The binder, an antibody Fv, covers a patch of loops and helices on an Rrf2 family transcriptional regulator from Spirochaetota. The patch mixes nonpolar side chains with acidic, basic and other polar ones. Every structure and outcome here is a prediction from a structural model, plausible but never checked by measurement.

Target sequence: MKMKLSTRTRYGLRMLIALAKKFNQGPYQISEISRLEEISEKYLGQISIILRNNGIIESTRGSQGGFYLTKDPALLNLKDIVEILEGDISLVSCSDINGECNRTSQCVTKDIWEEVNNAIKSTLSKYTLQDIVDLSNTKDGEMFYI

Starting binder: VH: DVQLQESGPSLVKPSQTLSLTCSVTGDSITGGLWSWIRKFPGNRLEYMGYVSYLGFTYYNPSLKSRISITRDTSKNQYYLDLNSVTTEDTATYYCANLQNNYWGQGTLVTVSA VL: DIVLTQSPATLSVTPGNSVSLSCRASQSIRRMLHWYQQKSHESPRLLIKYADELASGIPSRFRGRGRGTRFRLSINSVETEDFGMYFCQQYQRRNYTFGGGTKLEIK

A model of the two together, with the target as the first chain:
């Protein structure tokens, strides 16, 4: 069980915020994202594979190449983004695996953690990537508050 | 099970402000595009804008100087204010959440003297 | 703004026959296009999302296809409840514009 977001999730979200700020302004070069966000090109490359495999971003080739979002950031739900980058959000493995745990259904602790998991997912589903961009354009929008 | 319902006046005089309320029931407001859309006589649809859960807005540039979309999460409602209306603003107004494809039934607002 | 041009404006068809409606975008919208049906005095009903995904509860006689700038909605063996207005809407970028609509009417 992990109680904090991974570096991949935090940096992946920063990459997506950068792409969202330039949505429909053409591809954003990985070297430029790396310089502005202070994340290595190698690590951004690793993150981009995950995001591209899940259809969140695409790439273009050539001297004018780079990455871009595949849809409007106002349509990208934060819960989905976090699940792509972090994996299934779960405090206990039993609640994550469709009841694969063979423990009795009377485990009160399991029910409590499922309730917490559902609250986390519900809260994340209230926000879009555009909301994070808009929040980051104010003083209170930095990812580490999430 | 989520329902959206428009409410407000059906008749507004030119130069006044058209004010509508969208009440959301059956679930809490979620992220996405809490939108207003209108249908003119002749069946032309126009996207007007949205408000987000955090209160950030987007407005159709053709309406930007006249439109305000706000929300009250404690009442699970969001609102349209359209200033300085003319007869060309006569339309059926819909509230909608485009991310989840929820639509209200629509309310006809006529602008006439 | 991205302009969506729907054609034809009106399409007359005998029930049982098949039809195809067109929506053209002024620039690439990839697959970010939805199709709606709107009958008199009703709100729009989502038929197809993302160009070719059938919305929940929509009969399989409806089929969407296309990408980029050219999109089509097909209705196989039109039924009497299918008559009404059909709109496309793009979701590629804000302002999320609609097409002018196609009226499907009985021949």
């Amino acid at each position: 069980m992990k109680m904090k977001l991974s570096t991949r999730t935090r940096y992946g979200l920063r990459m997506l915020i950068a792409l969202a700020k330039k949505f429909n302004q053409g591809p954003y070069q990985i070297s430029e994202i790396s310089r502005l966000e202070e994340i290595s090109e190698k690590y951004l490359g690793q993150i981009s594979i995950i995001l591209r495999n899940n259809g969140i971003i695409e790439s273009t080739r050539g001297s004018q190449g780079g990455f871009y979002l595949t849809k409007d950031p106002a349509l990208l739900n934060l819960k989905d983004i976090v699940e792509i980058l972090e994996g299934d959000i779960s405090l206990v493995s039993c609640s994550d695996i469709n009841g694969e745990c063979n423990r009795t259904s009377q485990c009160v602790t399991k029910d409590i953690w499922e309730e917490v998991n559902n609250a986390i997912k519900s809260t994340l589903s209230k926000y879009t990537l555009q909301d994070i961009v808009d929040l980051s354009n104010t003083k209170d929008g930095e990812m580490f508050y999430i | 099970d989520v329902q959206l319902q428009e409410s407000g006046p059906s008749l507004v005089k030119p130069s006044q402000t058209l004010s509508l309320t969208c009440s959301v029931t059956g679930d809490s407001i979620t992220g996405g595009l809490w939108s207003w859309i209108r249908k003119f006589p002749g069946n032309r649809l126009e996207y007007m804008g949205y408000v987000s859960y955090l209160g950030f807005t987007y407005y159709n540039p053709s309406l930007k100087s006249r439109i305000s979309i706000t929300r009250d999460t404690s009442k699970n409602q969001y609102y349209l204010d359209l200033n300085s209306v003319t007869t060309e603003d006569t339309a059926t107004y819909y509230c909608a959440n485009l991310q989840n494809n929820y639509w209200g039934q629509g309310t006809l607002v006529t602008v006439s003297a | 703004d991205i302009v969506l041009t729907q054609s034809p404006a009106t399409l007359s068809v005998t029930p049982g026959n098949s039809v195809s409606l067109s929506c053209r975008a002024s620039q690439s919208i990839r697959r970010m296009l939805h199709w709606y049906q709107q009958k008199s005095h009703e709100s729009p009903r989502l038929l197809i999302k993302y160009a070719d995904e059938l919305a929940s509860g929509i009969p399989s006689r409806f089929r969407g296809r296309g990408r980029g700038t050219r999109f089509r909605l097909s209705i196989n063996s039109v039924e009497t409840e299918d008559f009404g207005m059909y709109f496309c809407q793009q979701y590629q970028r804000r302002n999320y514009t609609f097409g002018g609509g196609t009226k499907l009417e009985i021949k």

Residues are numbered sequentially along each chain, without an antibody numbering scheme. Each candidate is compared with the template, the best design so far.

What happens with lysine in place of light-chain Tyr91, a CDR-L3 residue that rests against the target's Leu75?

Prediction: Affinity is far lower, and the template stands. The model cannot place this candidate on the target with confidence, so there are no new contacts to inspect. A likely cause is the cost of holding a charged group beside a leucine, which offers nothing to replace the water around it.

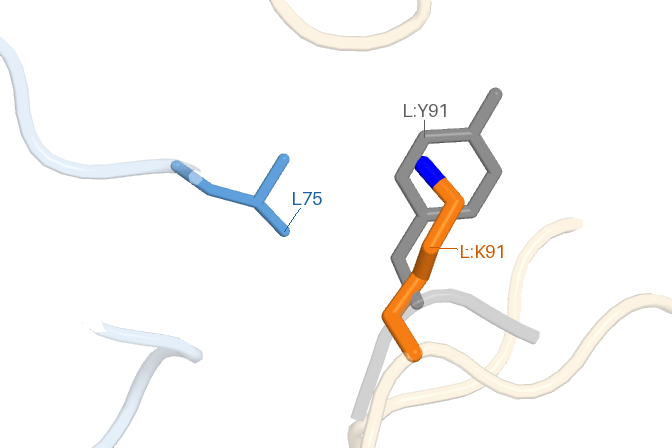
Lysine in place of light-chain Tyr91 near target Leu75, with the old side chain gray, the new one orange and target residues blue. Here and below, any dashes link polar atoms that lie close in one sampled model; only those that persist from model to model count as bonds in the text.

Heavy-chain Ile29, in CDR-H1, has no lasting contact with the target. What does aspartate do in its place?

Prediction: Affinity is higher, and this candidate becomes the template. Asp29 forms a hydrogen bond with the target's Ser125, while heavy-chain Leu54 gains contact with target Asp131. A carboxylate can accept a bond from a serine hydroxyl, as isoleucine cannot, and the nearby target lysines may also welcome a negative charge.

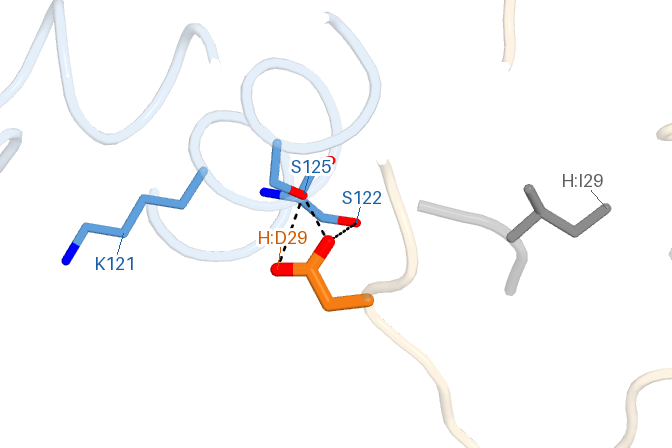
Aspartate in place of heavy-chain Ile29, with the old binder laid onto the new pose, near target Lys121, Ser122 and Ser125.

In CDR-H2, heavy-chain Ser52 is hydrogen-bonded to the target's Asp131. How does lysine fare in its place?

Prediction: This candidate has much lower affinity and is set aside. No reliable pose emerges. Although lysine could in principle pair with aspartate, it probably needs far more room than serine, and it brings a positive charge close to target Lys126.

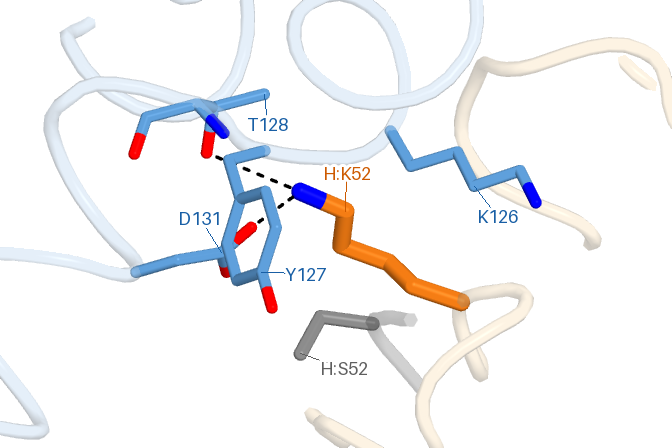
Lysine in place of heavy-chain Ser52, near target Lys126, Tyr127, Thr128 and Asp131.

Next door, heavy-chain Tyr53 lies against the target's Lys126 and Tyr127 and makes a hydrogen bond to Lys126. What follows from lysine in place of Tyr53?

Prediction: Affinity falls a long way, so the template is kept. Lys53 still touches both target residues, but the hydrogen bond is gone. Heavy-chain Asp29 now forms a salt bridge with target Lys126, which does not rescue the candidate. Trading a flat ring for a flexible, positive chain beside another lysine is the probable problem.

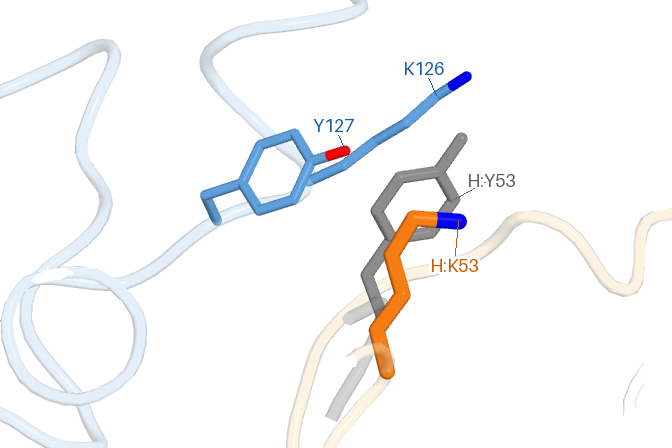
Lysine in place of heavy-chain Tyr53, beside target Lys126 and Tyr127.

What about proline in place of heavy-chain Leu33, a CDR-H1 residue that leans on the target's Ala74?

Prediction: Affinity rises, and Pro33 joins Asp29 in the template. The proline only grazes target Ala74 and Thr128, so direct contacts do not explain the gain. Its ring restricts the backbone and may hold the loop in a shape that suits the target.

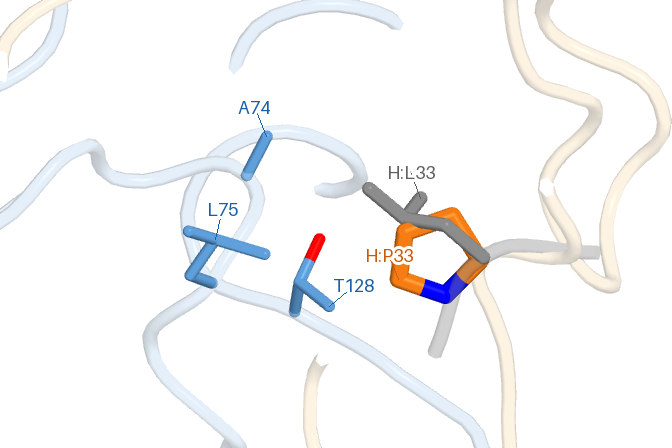
Proline in place of heavy-chain Leu33, near target Ala74, Leu75 and Thr128.

Heavy-chain Trp34, also in CDR-H1, makes no regular contact with the target. What comes of isoleucine in its place?

Prediction: Affinity is about the same, and Trp34 stays. Ile34 does not engage the target either, though other heavy-chain residues adjust. Gly32 gains a backbone-to-backbone hydrogen bond with target Ser125, Pro33 settles against target Thr128, and Gln99 against target Asn77. These extra contacts bring no clear benefit.

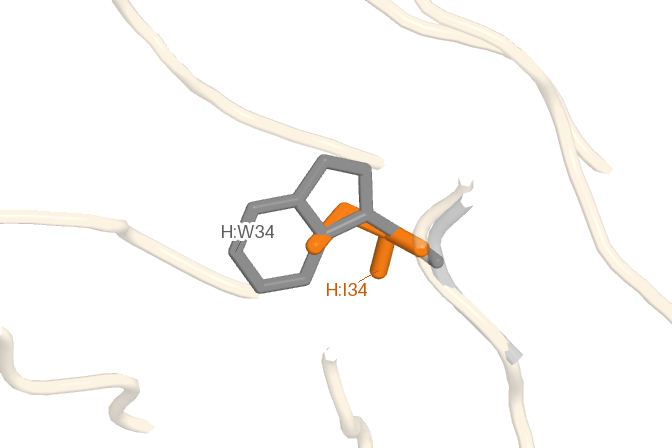
Isoleucine in place of heavy-chain Trp34, with no target residue close enough to be drawn.

In the same loop, heavy-chain Thr30 has no steady partner on the target. How does isoleucine in place of Thr30 compare?

Prediction: There is no real change in affinity, and the template holds. Ile30 finds no partner either, presumably because it lies too far from the surface. Heavy-chain Tyr53 loses its hydrogen bond to target Lys126 at no evident cost, a hint that this bond matters little.

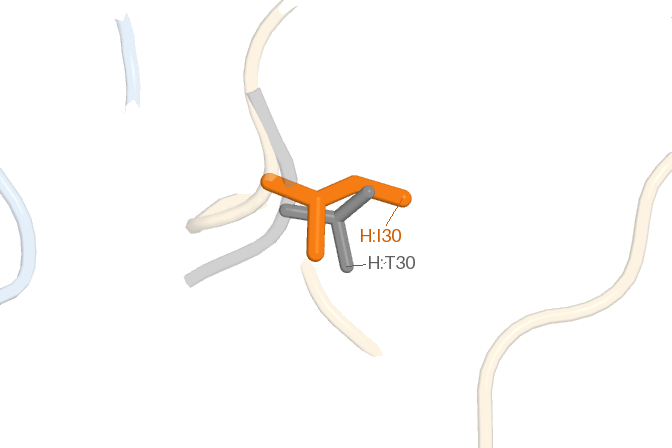
Isoleucine in place of heavy-chain Thr30, with no target residue within drawing range.

Heavy-chain Phe56, in CDR-H2, lies against Asp134 and Leu135 on a target helix. What is the effect of tryptophan in its place?

Prediction: Affinity is lower, so Phe56 remains. Trp56 touches the same two target residues, and the contacts alone do not account for the loss. The broader double ring may fit less comfortably against the helix.

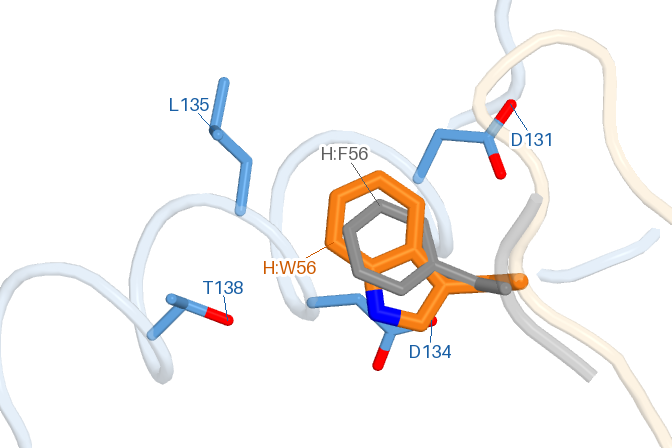
Tryptophan in place of heavy-chain Phe56, near target Asp131, Asp134, Leu135 and Thr138.

In CDR-L2 of the template, light-chain Tyr50 rests on the target's Lys71. What happens with threonine in place of Tyr50?

Prediction: Affinity hardly moves, and the substitution is not carried forward. The shorter Thr50 has no steady hold on the target, while heavy-chain Gln99 picks up contact with target Asn77. The contact between tyrosine and lysine appears to be dispensable.

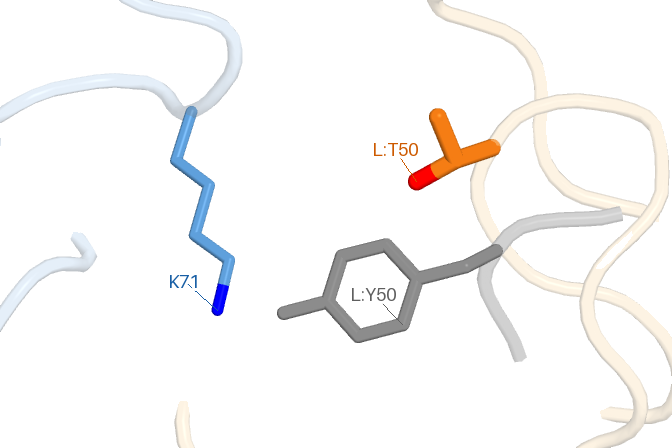
Threonine in place of light-chain Tyr50, near target Lys71.

Light-chain Tyr91 still sits against the target's Leu75. How does valine do in its place?

Prediction: Candidate and template have similar affinity, so Tyr91 stays. Val91 keeps the contact with Leu75, and heavy-chain Gln99 meets target Asn77. Light-chain Arg94 loses its salt bridge to target Asp72, along with its hydrogen bond and packing with target Gln130. Set beside the lysine result, this suggests that position 91 needs a nonpolar surface more than it needs a ring.

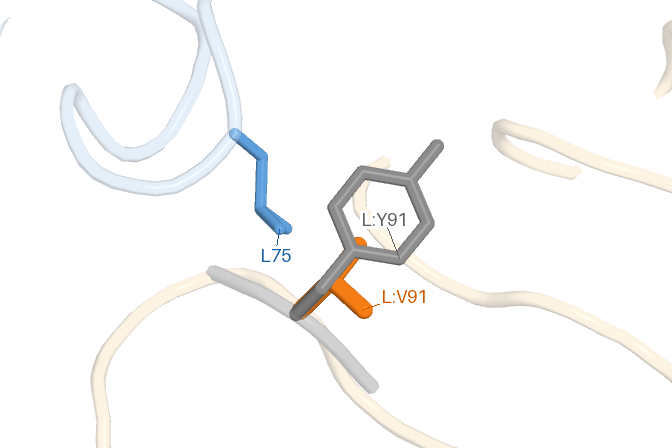
Valine in place of light-chain Tyr91, beside target Leu75.

And tyrosine in place of heavy-chain Phe56, whose ring covers the target's Asp134 and Leu135?

Prediction: Affinity stays level, and the template keeps phenylalanine. Tyr56 preserves both contacts and adds a hydrogen bond to target Thr138. That bond may simply replace one to water, leaving little net gain. Taken with the tryptophan result, a single ring seems to suit this site.

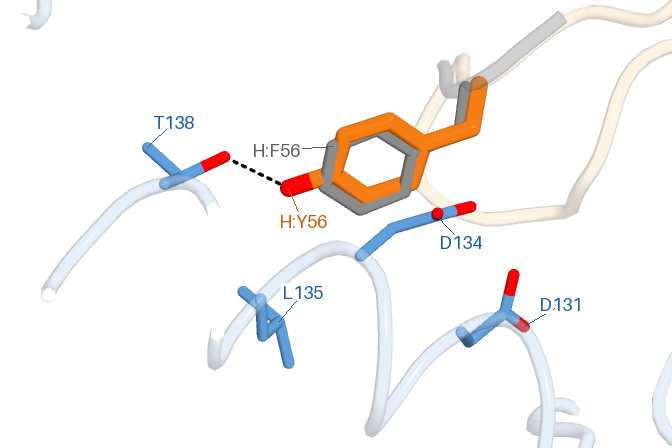
Tyrosine in place of heavy-chain Phe56, near target Asp131, Asp134, Leu135 and Thr138.

Heavy-chain Gln99, in CDR-H3, only brushes the target's Leu75, Leu76, Asn77 and Thr128 in the template. What does isoleucine in its place bring?

Prediction: Higher affinity makes this candidate the template, with Asp29 and Pro33 retained. Ile99 packs against target Leu75. On the heavy chain, the backbone of Ser28 also gains a hydrogen bond to target Ser122, while Asp29 loses contact with that serine. A branched hydrocarbon probably complements the leucine better than a flexible polar amide does.

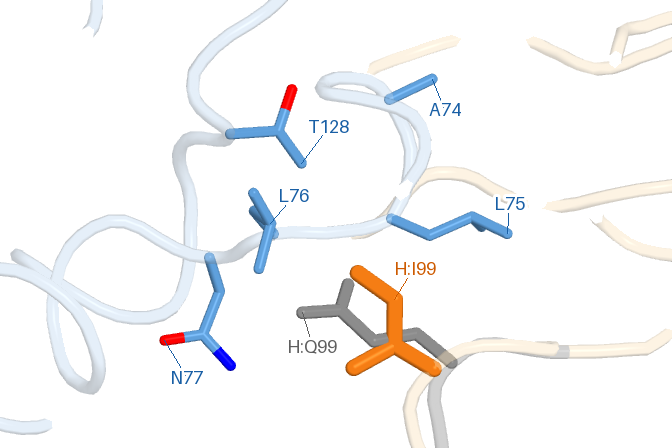
Isoleucine in place of heavy-chain Gln99, near target Ala74, Leu75, Leu76, Asn77 and Thr128.

How does histidine fare in place of heavy-chain Tyr53, which contacts the target's Lys126 and Tyr127 and hydrogen-bonds to the lysine?

Prediction: Affinity is essentially unchanged, and Tyr53 is retained. His53 packs against both residues without the hydrogen bond. Heavy-chain Asp29 regains contact with target Ser122, and heavy-chain Ser28 loses its bond there. Since histidine and lysine both give up the bond to Lys126, lysine's poor showing more likely reflects its charge or its lack of a ring.

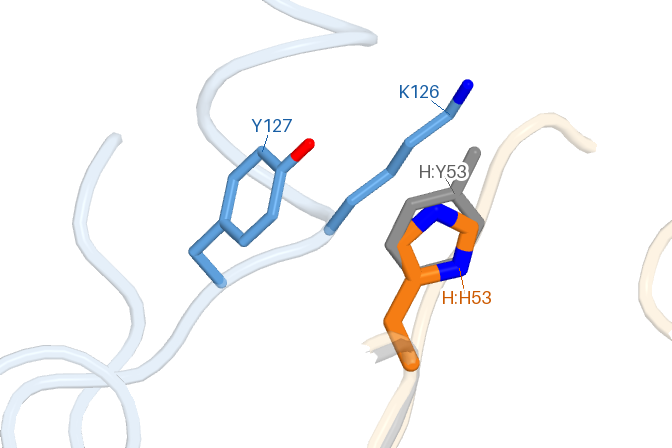
Histidine in place of heavy-chain Tyr53, beside target Lys126 and Tyr127.

With Pro33 and Ile99 both present, heavy-chain Thr30 still has no steady target contact. What does isoleucine in its place do on this template?

Prediction: Once again affinity is much the same, and Thr30 stays. Ile30 remains clear of the target, and the backbone bond from heavy-chain Ser28 to target Ser122 disappears without a noticeable penalty.

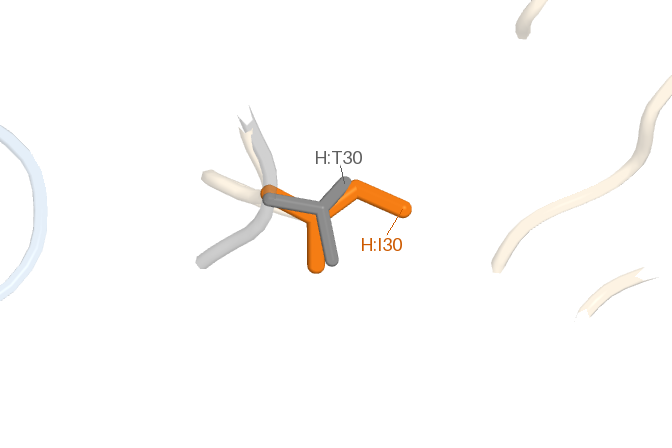
Isoleucine in place of heavy-chain Thr30, with no target residue near enough to show.

The best design overall carries three heavy-chain substitutions: aspartate in place of Ile29, proline in place of Leu33 and isoleucine in place of Gln99. Its predicted affinity is far higher than that of the starting binder, and its interface is modelled with confidence.

Final binder: VH: DVQLQESGPSLVKPSQTLSLTCSVTGDSDTGGPWSWIRKFPGNRLEYMGYVSYLGFTYYNPSLKSRISITRDTSKNQYYLDLNSVTTEDTATYYCANLINNYWGQGTLVTVSA VL: DIVLTQSPATLSVTPGNSVSLSCRASQSIRRMLHWYQQKSHESPRLLIKYADELASGIPSRFRGRGRGTRFRLSINSVETEDFGMYFCQQYQRRNYTFGGGTKLEIK

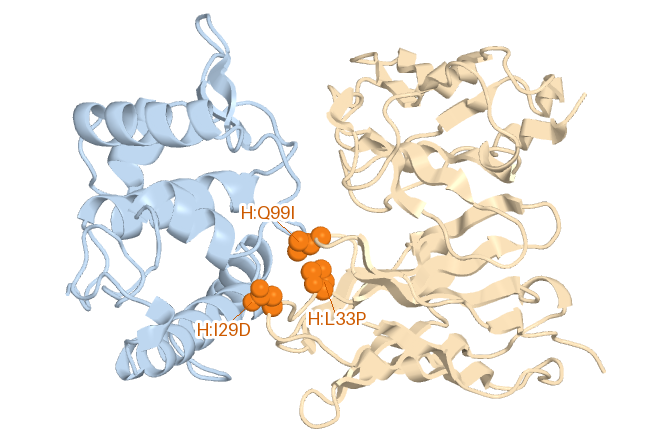
The whole final complex, with the target pale blue, the binder pale orange and the side chains that differ from the start as orange spheres.

What does this target want from a binder? The predictions favor nonpolar cover for target Leu75, supplied by isoleucine at heavy-chain 99 and tyrosine or valine at light-chain 91. Against the target's helices, they favor a small polar serine at heavy-chain 52 for Asp131, a tyrosine or histidine ring at heavy-chain 53 for Lys126 and Tyr127, and phenylalanine or tyrosine at heavy-chain 56 for Asp134 and Leu135. In CDR-H1 they favor aspartate at 29 and proline at 33, although neither is among the steady contacts of the final model. Light-chain Arg94 and Tyr96 bond to target Asp72 in that model, but neither is itself substituted here.

The predictions argue against lysine at light-chain 91 or heavy-chain 52 and 53, and against tryptophan at heavy-chain 56. The substitutions tried at heavy-chain 30 and 34 and light-chain 50 make little difference, and an extra contact or hydrogen bond alone does not ensure higher predicted affinity.